Side-chain edits in a nanobody against trehalose-6-phosphate synthase

The starting design is a 126-residue nanobody modelled against a largely helical face of an actinomycete trehalose-6-phosphate synthase. All structures and effects described here are computed rather than measured.

Target: MAVTSDSARILVASNRGPVSYALLPEGELEARRGGGGLVSGLSAIGADASTLWVCAALGDGDREAARRAGTGTLDAEDTGGQRVRMLDIPAETHAAAYNGIANSVLWFVHHMLYQTPVEPAFGPEFREEWAAYEAYNRAFAEALAAEAGEGAAVLVQDYHLALVPGMLRALRPDLRISHFTHTPWAPPDYFRLLPDDIAAQLLSGLLGADRLGFLTRRWAGAFADCAQAVRGAERAGAAERAR

Starting nanobody: EVQLVESGGGLVQPGGSLRLSCAASGRTLSDLWLAWYRQAPGKGRELVAGIFLSGLIFYADSVKGRFTISRDNAKNTLYLQMNSLRPEDTAVYYCAAVENPGTPAGGLLAEPFDYWGQGTLVTVSS

Predicted structure:
């Protein structure tokens, strides 16, 4: 029997969720709650049935907790405050996306600490990891697109999920999408260390959002400068082809 | 080149059923995000139902429990089964497909390719 479902009206998407689980030797699950600023700041959303937090299952405990829920979504009673959907992304895909792209490339580029931008660093192995980053973001985007109620607000968090807003916009034009970048944003000269197509994909991804948040006006300005520089180059190429 | 052709529209009484079909050529449907949209007179186009690349499905609240989206990969055809039809379901229904949702490989100015059928009219009236 179908129950009139209350699709989520507010969704939060982040790599780490507000809770994680450890699988104890005797099969019990131990819930562990994060104390980070992201979790604390967003916990005020509360346990409303219309609110859903989407995150990655980061270990076997998380996967087991999600499996035992039967629906893939953990109720606020079970998590101690939030409805949580933990995505069961293959471990090798998560590792390539999280370690290989997000933390080994994007984090360093944005902090202007990427020290060895040589040709082998962006070769075939990088491209395999980039495909994993795309698949990781796509898993989030499709889950959000399926779970979000009409016109819902979706709050996408950080550089792990930079492609989600563009993907989600294409899948659900009705959603109100915000993305918040919790790191600095590299200025154009530094951001250009990324391959041109990668840089364009990152910018196109974030520009799918209705609102973009950064820690400071300086970093928002840096983002805007990056987007303007890429658009300028693409406009020139497009105008020549149109002639 | 992807071509989409809808059929199955028509006049039906309230409470009746119709099944819309969208035959695709040029690409296999399993590689695409697929959707049904509708446009009622004097209104904008709205998303009715979608099947995503992962197989997850979305339904608009106004049609949940009454409409079923599905696909037949052997026939390369997308379907919308519409039951318990109401006068407010009257609209032109469009089949739509998206190849590269949101992250076009061709750069920032490149748009994902969108493919639309010509539409099929559904009228629900006594």
């Amino acid at each position: 029997m179908a129950v009139t479902s209350d699709s989520a009206r507010i969704l939060v998407a982040s790599n780490r969720g507000p809770v994680s689980y450890a699988l104890l030797p005797e099969g019990e699950l131990e819930a562990r709650r994060g104390g980070g600023g992201l979790v604390s700041g967003l916990s005020a959303i509360g346990a409303d049935a219309s609110t859903l937090w989407v995150c990655a299952a980061l270990g076997d405990g998380d996967r087991e907790a999600a499996r035992r829920a039967g629906t893939g979504t953990l109720d606020a009673e079970d998590t101690g405050g939030q409805r949580v959907r933990m995505l069961d992304i293959p471990a090798e895909t998560h590792a390539a996306a999280y370690n290989g792209i997000a933390n080994s490339v994007l984090w360093f580029v944005h902090h202007m600490l990427y020290q060895t931008p040589v040709e082998p660093a962006f070769g075939p192995e990088f491209r395999e990891e980039w495909a994993a980053y795309e698949a990781y973001n796509r898993a989030f985007a499709e889950a959000l697109a399926a779970e979000a109620g009409e016109g819902a607000a979706v709050l996408v968090q950080d550089y792990h999920l930079a492609l989600v807003p563009g993907m989600l916009r294409a899948l659900r034009p009705d959603l109100r999408i915000s993305h918040f970048t919790h790191t600095p944003w590299a200025p154009p000269d530094y951001f250009r260390l990324l391959p041109d197509d990668i840089a364009a994909q990152l910018l196109s991804g974030l520009l799918g959002a209705d609102r973009l948040g950064f820690l400071t006006r300086r970093w928002a300005g840096a983002f805007a400068d990056c987007a303007q520089a890429v658009r300028g180059a693409e406009r020139a190429g497009a105008a020549e082809r149109a002639r | 080149e992807v071509q989409l052709v809808e059929s199955g529209g028509g006049l039906v009484q309230p409470g009746g059923s119709l099944r819309l079909s969208c035959a695709a050529s040029g690409r296999t449907l399993s590689d695409l995000w697929l959707a049904w949209y509708r446009q009622a007179p004097g209104k904008g186009r709205e998303l009715v139902a979608g099947i995503f690349l992962s197989g997850l499905i979305f339904y608009a609240d106004s049609v949940k429990g009454r409409f079923t989206i599905s696909r037949d990969n052997a026939k390369n055809t997308l379907y919308l089964q519409m039951n318990s039809l109401r006068p407010e379901d009257t609209a032109v229904y469009y089949c739509a497909a998206v190849e590269n949702p949101g992250t076009p490989a061709g750069g920032l100015l490149a748009e994902p390719f969108d493919y639309w059928g010509q539409g099929t009219l559904v009228t629900v009236s006594s």

Numbering is sequential along each chain. The nanobody's CDR2 lies across the target helix bearing Glu142, Ala145 and Ala146, CDR1 touches target Leu171, and CDR3 reaches toward target Ser204 and Glu234. Each mutant is compared with its parent, the best design so far.

The first mutant, Pro104Ile, replaces a CDR3 proline that grazes target Ser204. It is expected to be a weaker binder. Isoleucine rests against target Ala200, Gln201 and Ser204, so the contacts, which increase, do not explain the loss.

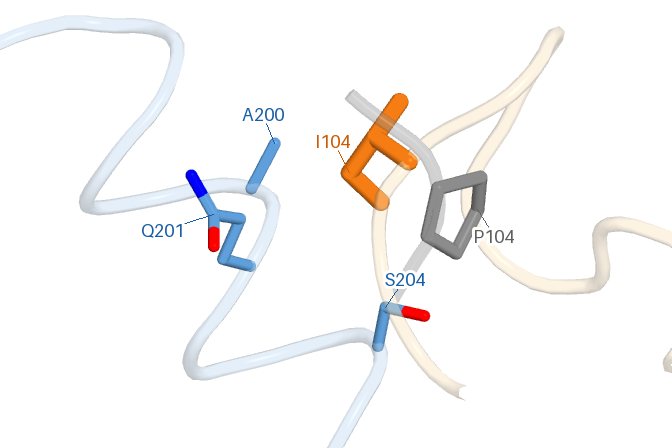
Pro104Ile beside target Ala200, Gln201 and Ser204, with the old side chain gray, the new one orange and target residues blue. Each close-up shows one of several predicted models, with close polar atoms joined by dashes; the discussion ignores those that don't recur across predictions.

Phe52Trp enlarges a CDR2 ring that sits on target Glu142, Ala145, Ala146 and Leu171. Predicted binding is greatly reduced. No reliable pose emerges, perhaps because the indole cannot fit where phenylalanine does.

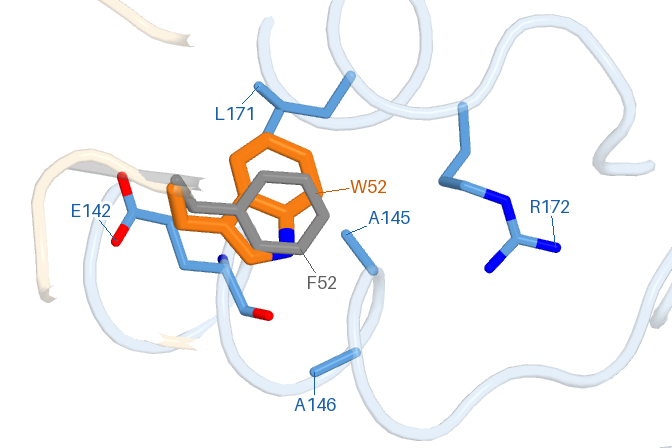
Phe52Trp overlaid on the parent's pose, with target Glu142, Ala145, Ala146 and Leu171.

Leu109Arg alters a CDR3 leucine that lies against target Glu234 and Arg235 and makes a backbone hydrogen bond to Glu234. The edit is predicted to strengthen binding and is carried forward. Arginine gives up those contacts and only brushes target Ala170, which binder Pro112 now also meets. The gain may reflect a resettled loop, since no salt bridge appears.

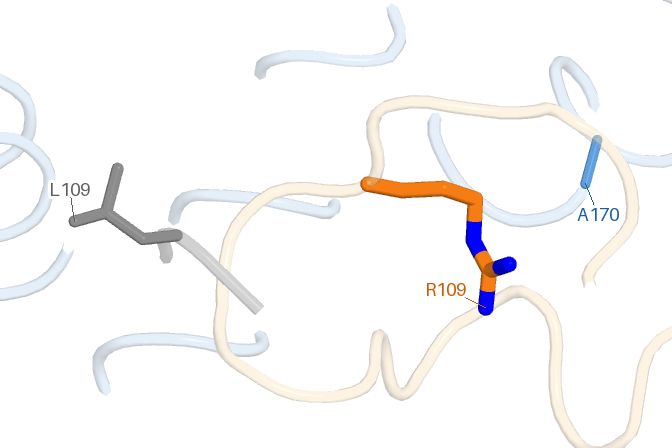
Leu109Arg near target Ala170, with the old binder overlaid on the new pose.

In this parent, Trp33 of CDR1 touches target Arg138, Met167 and Leu171 and hydrogen-bonds to Glu142. Trp33Gln is computed to be highly unfavorable, and the complex becomes uncertain. Glutamine can donate a hydrogen bond, but probably cannot replace the indole's broad nonpolar face.

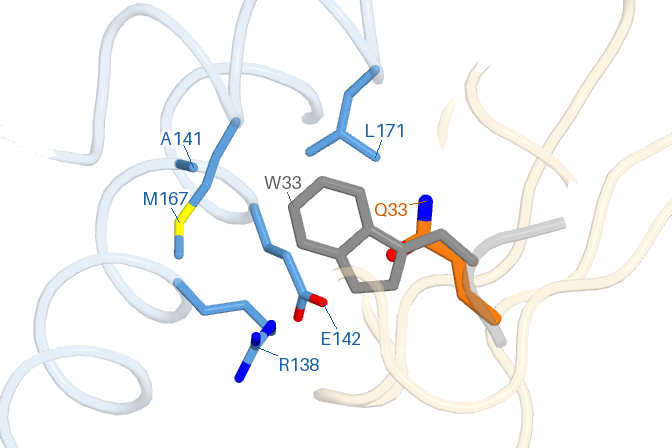
Trp33Gln among target Arg138, Glu142, Met167 and Leu171.

Leu53Ser/Phe58Leu changes two CDR2 residues. Leu53 leans on target Arg138 and makes a backbone hydrogen bond to Glu142, while Phe58 rests on target Arg172. The mutant is expected to be a much weaker binder and has no dependable placement. Both edits remove nonpolar surface, and either could be responsible.

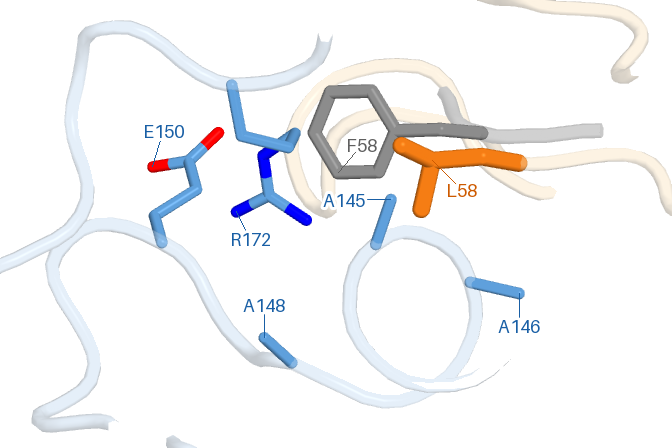
Phe58Leu near target Ala146, Glu150 and Arg172.

Leu53Gly/Pro112Ile removes the same leucine side chain from beside target Arg138 and replaces a CDR3 proline that touches target Ala170 and Pro173. The pair is expected to reduce affinity sharply, and no clear pose results. Both edits could loosen their loops, but their effects cannot be separated.

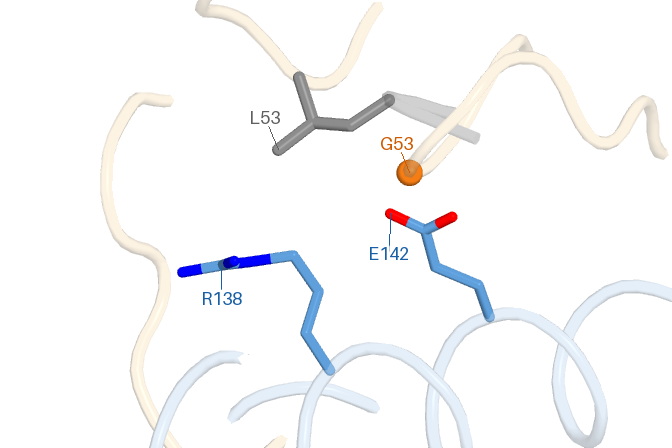
Leu53Gly overlaid on the parent's pose, with target Arg138 and Glu142.

Phe52His/Leu56Val edits two binder residues that share contacts with target Glu142 and Ala146. It is predicted to weaken binding severely, leaving the docking unresolved. A more polar ring and a shorter aliphatic side chain may cover this helix poorly.

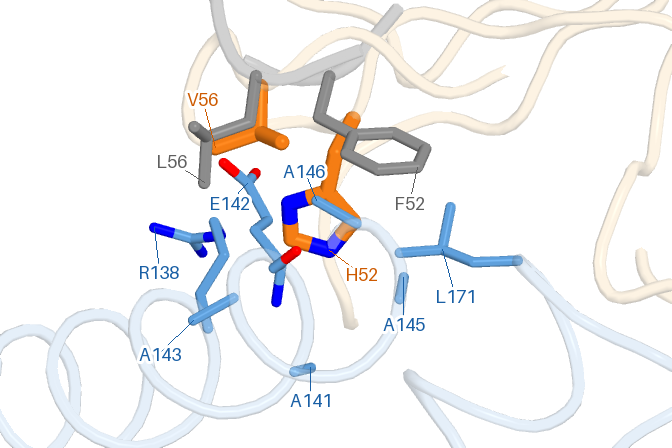
Phe52His/Leu56Val overlaid on the parent's pose, with target Glu142, Ala143, Ala146 and Leu171.

Phe52His alone changes the ring over target Ala145, Ala146 and Leu171 while retaining binder Leu56. Predicted binding is again greatly reduced, with no trustworthy pose, so the histidine suffices for a large loss. Together with Phe52Trp, this suggests that the site needs both the size and the nonpolar character of phenylalanine.

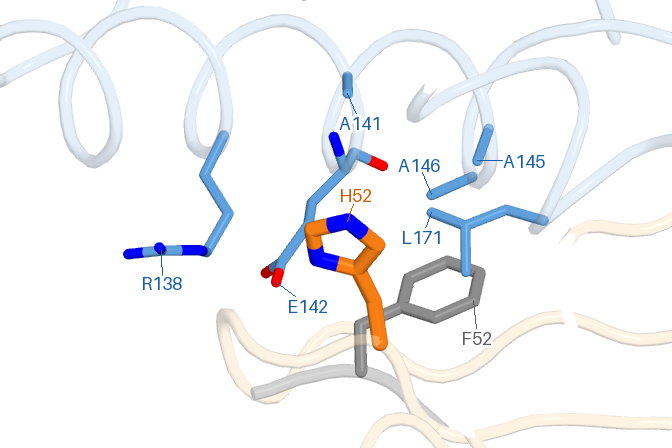
Phe52His overlaid on the parent's pose, with target Glu142, Ala145, Ala146 and Leu171.

Leu53Arg/Ser54Asn replaces two neighbors that make backbone hydrogen bonds to target Glu142, with the serine hydroxyl adding another. The combination is computed to be strongly unfavorable, and its contacts cannot be assigned. Arginine might be repelled by target Arg138, or asparagine might miss the serine's bonding geometry.

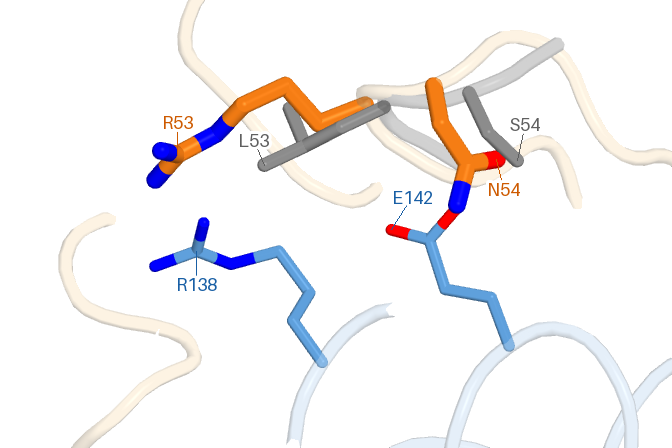
Leu53Arg/Ser54Asn overlaid on the parent's pose, with target Arg138 and Glu142.

Thr103Pro changes a CDR3 residue in only light contact with target Glu134 and Gln201. It is expected to reduce affinity substantially. Proline makes no lasting contact, binder Leu108 loses target Ser204 and Arg231, and binder Pro112 loses target Ala170. Proline's restricted backbone probably reshapes the loop well beyond the edit.

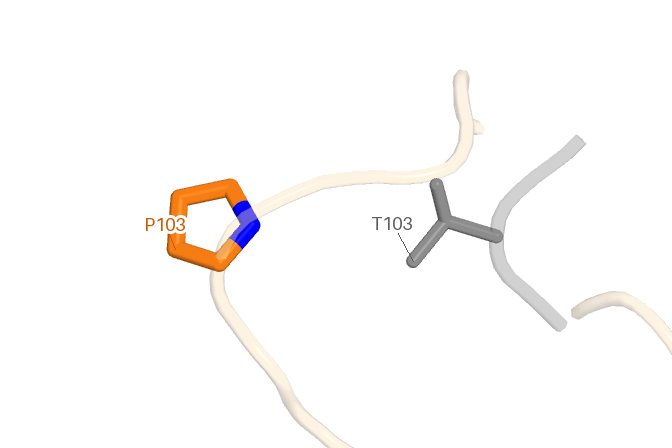
Thr103Pro, with the old binder overlaid on the new pose and no target residue close enough to draw.

Ile57Ala/Phe58Leu trims an isoleucine that skims target Ala146 and removes the ring beside target Arg172. The mutant is expected to be a far weaker binder and cannot be placed reliably. Both mutants containing Leu58 fare badly, which suggests that the ring matters, although neither isolates it.

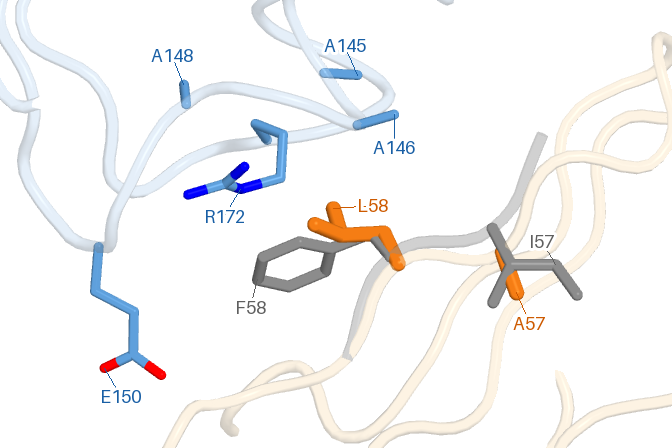
Ile57Ala/Phe58Leu overlaid on the parent's pose, with target Ala146, Glu150 and Arg172.

Pro112Gly removes the proline ring lying against target Ala170 and Pro173. It is predicted to weaken binding greatly, and the bound arrangement is uncertain. As with the earlier isoleucine there, the loop may lose a useful backbone constraint.

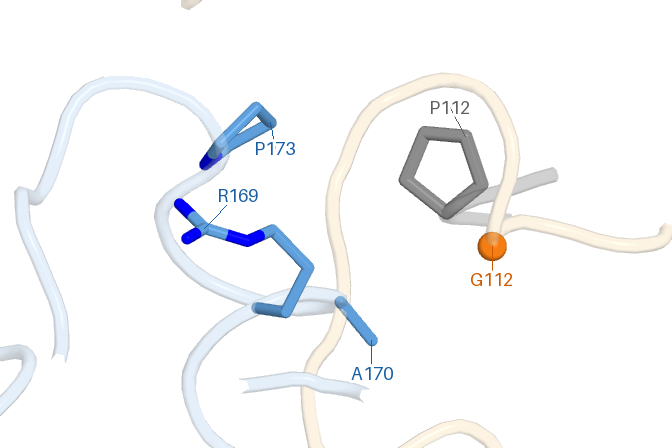
Pro112Gly overlaid on the parent's pose, with target Arg169, Ala170 and Pro173.

Pro104Ile is next made in the parent carrying Arg109, where the proline has no persistent target contact. Predicted binding is improved, and the edit is kept. Isoleucine lightly touches target Glu134 and Gln201, while binder Leu108 loses target Arg231 and binder Pro112 loses target Ala170. These contacts hardly explain the gain, but the reversal from the first mutant indicates that the effect depends on residue 109, perhaps through the loop's position.

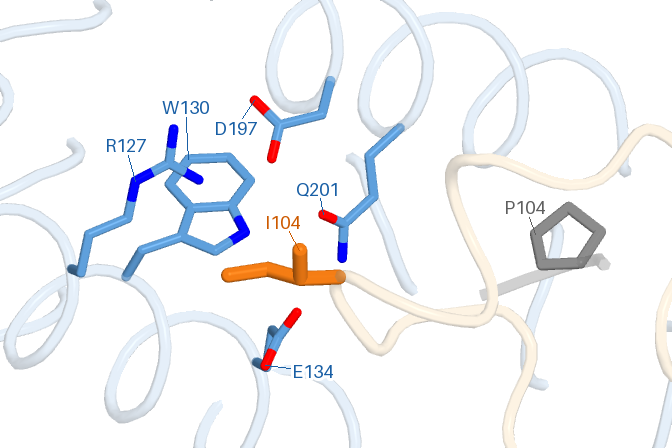
Pro104Ile near target Trp130, Glu134, Asp197 and Gln201, with the old binder overlaid on the new pose.

Phe58Tyr/Arg109Lys changes the ring on target Arg172 and an arginine that now just reaches target Ser204. The pair is expected to enhance affinity, and this mutant becomes the parent. Tyrosine stays against Arg172, while lysine finds no stable partner. A hydroxyl-bearing ring may suit this polar edge, but neither edit can be credited alone.

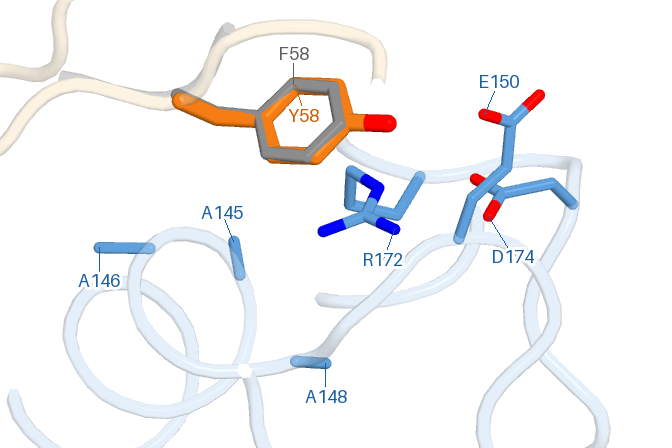
Phe58Tyr near target Glu150, Arg172 and Asp174.

Trp33Arg/Leu108Ile replaces the tryptophan on target Arg138, Glu142 and Leu171 and a leucine on target Ala200, Gln201 and Ser204. It is computed to be highly unfavorable and yields no convincing pose. Given Trp33Gln, losing the indole is a plausible cause, though the altered branching at 108 may contribute.

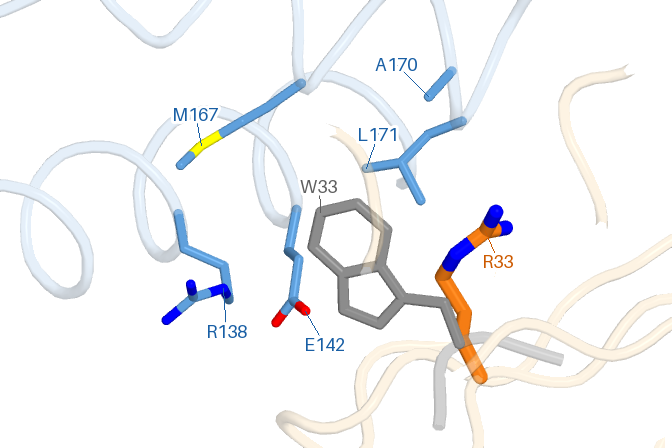
Trp33Arg among target Arg138, Glu142, Met167 and Leu171.

The best design overall carries Phe58Tyr/Pro104Ile/Leu109Lys. It has a confidently modelled interface and is expected to be a much stronger binder than the start.

Final nanobody: EVQLVESGGGLVQPGGSLRLSCAASGRTLSDLWLAWYRQAPGKGRELVAGIFLSGLIYYADSVKGRFTISRDNAKNTLYLQMNSLRPEDTAVYYCAAVENPGTIAGGLKAEPFDYWGQGTLVTVSS

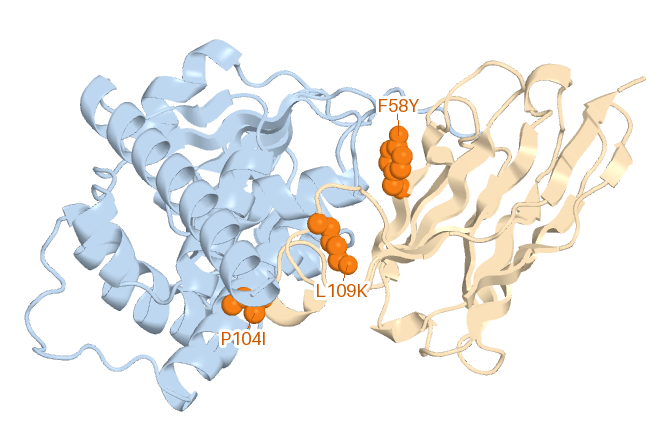
The final complex, with the target pale blue, the binder pale orange and side chains that differ from the start as orange spheres.

The predictions favor a binder that surrounds target Glu142 with hydrogen bonds from Trp33, Ser54 and the Leu53 backbone. They favor covering the adjacent nonpolar surface, with binder Trp33 and Phe52 on target Leu171 and binder Phe52 and Leu56 on the helix alanines. An aromatic residue at binder position 58 lies against target Arg172, while framework Asp61 and Lys64 reach target Glu150 and Ser7. In CDR3, the favored arrangement puts aliphatic Ile104 and Leu108 along target Asp197 to Ser204 and Pro112 against target Pro173, with arginine or lysine in place of leucine at 109. The predictions argue against replacing Trp33, making the ring at 52 larger or more polar, introducing proline at 103 or removing it at 112. They also suggest that a CDR3 edit should be reassessed whenever another part of the loop changes.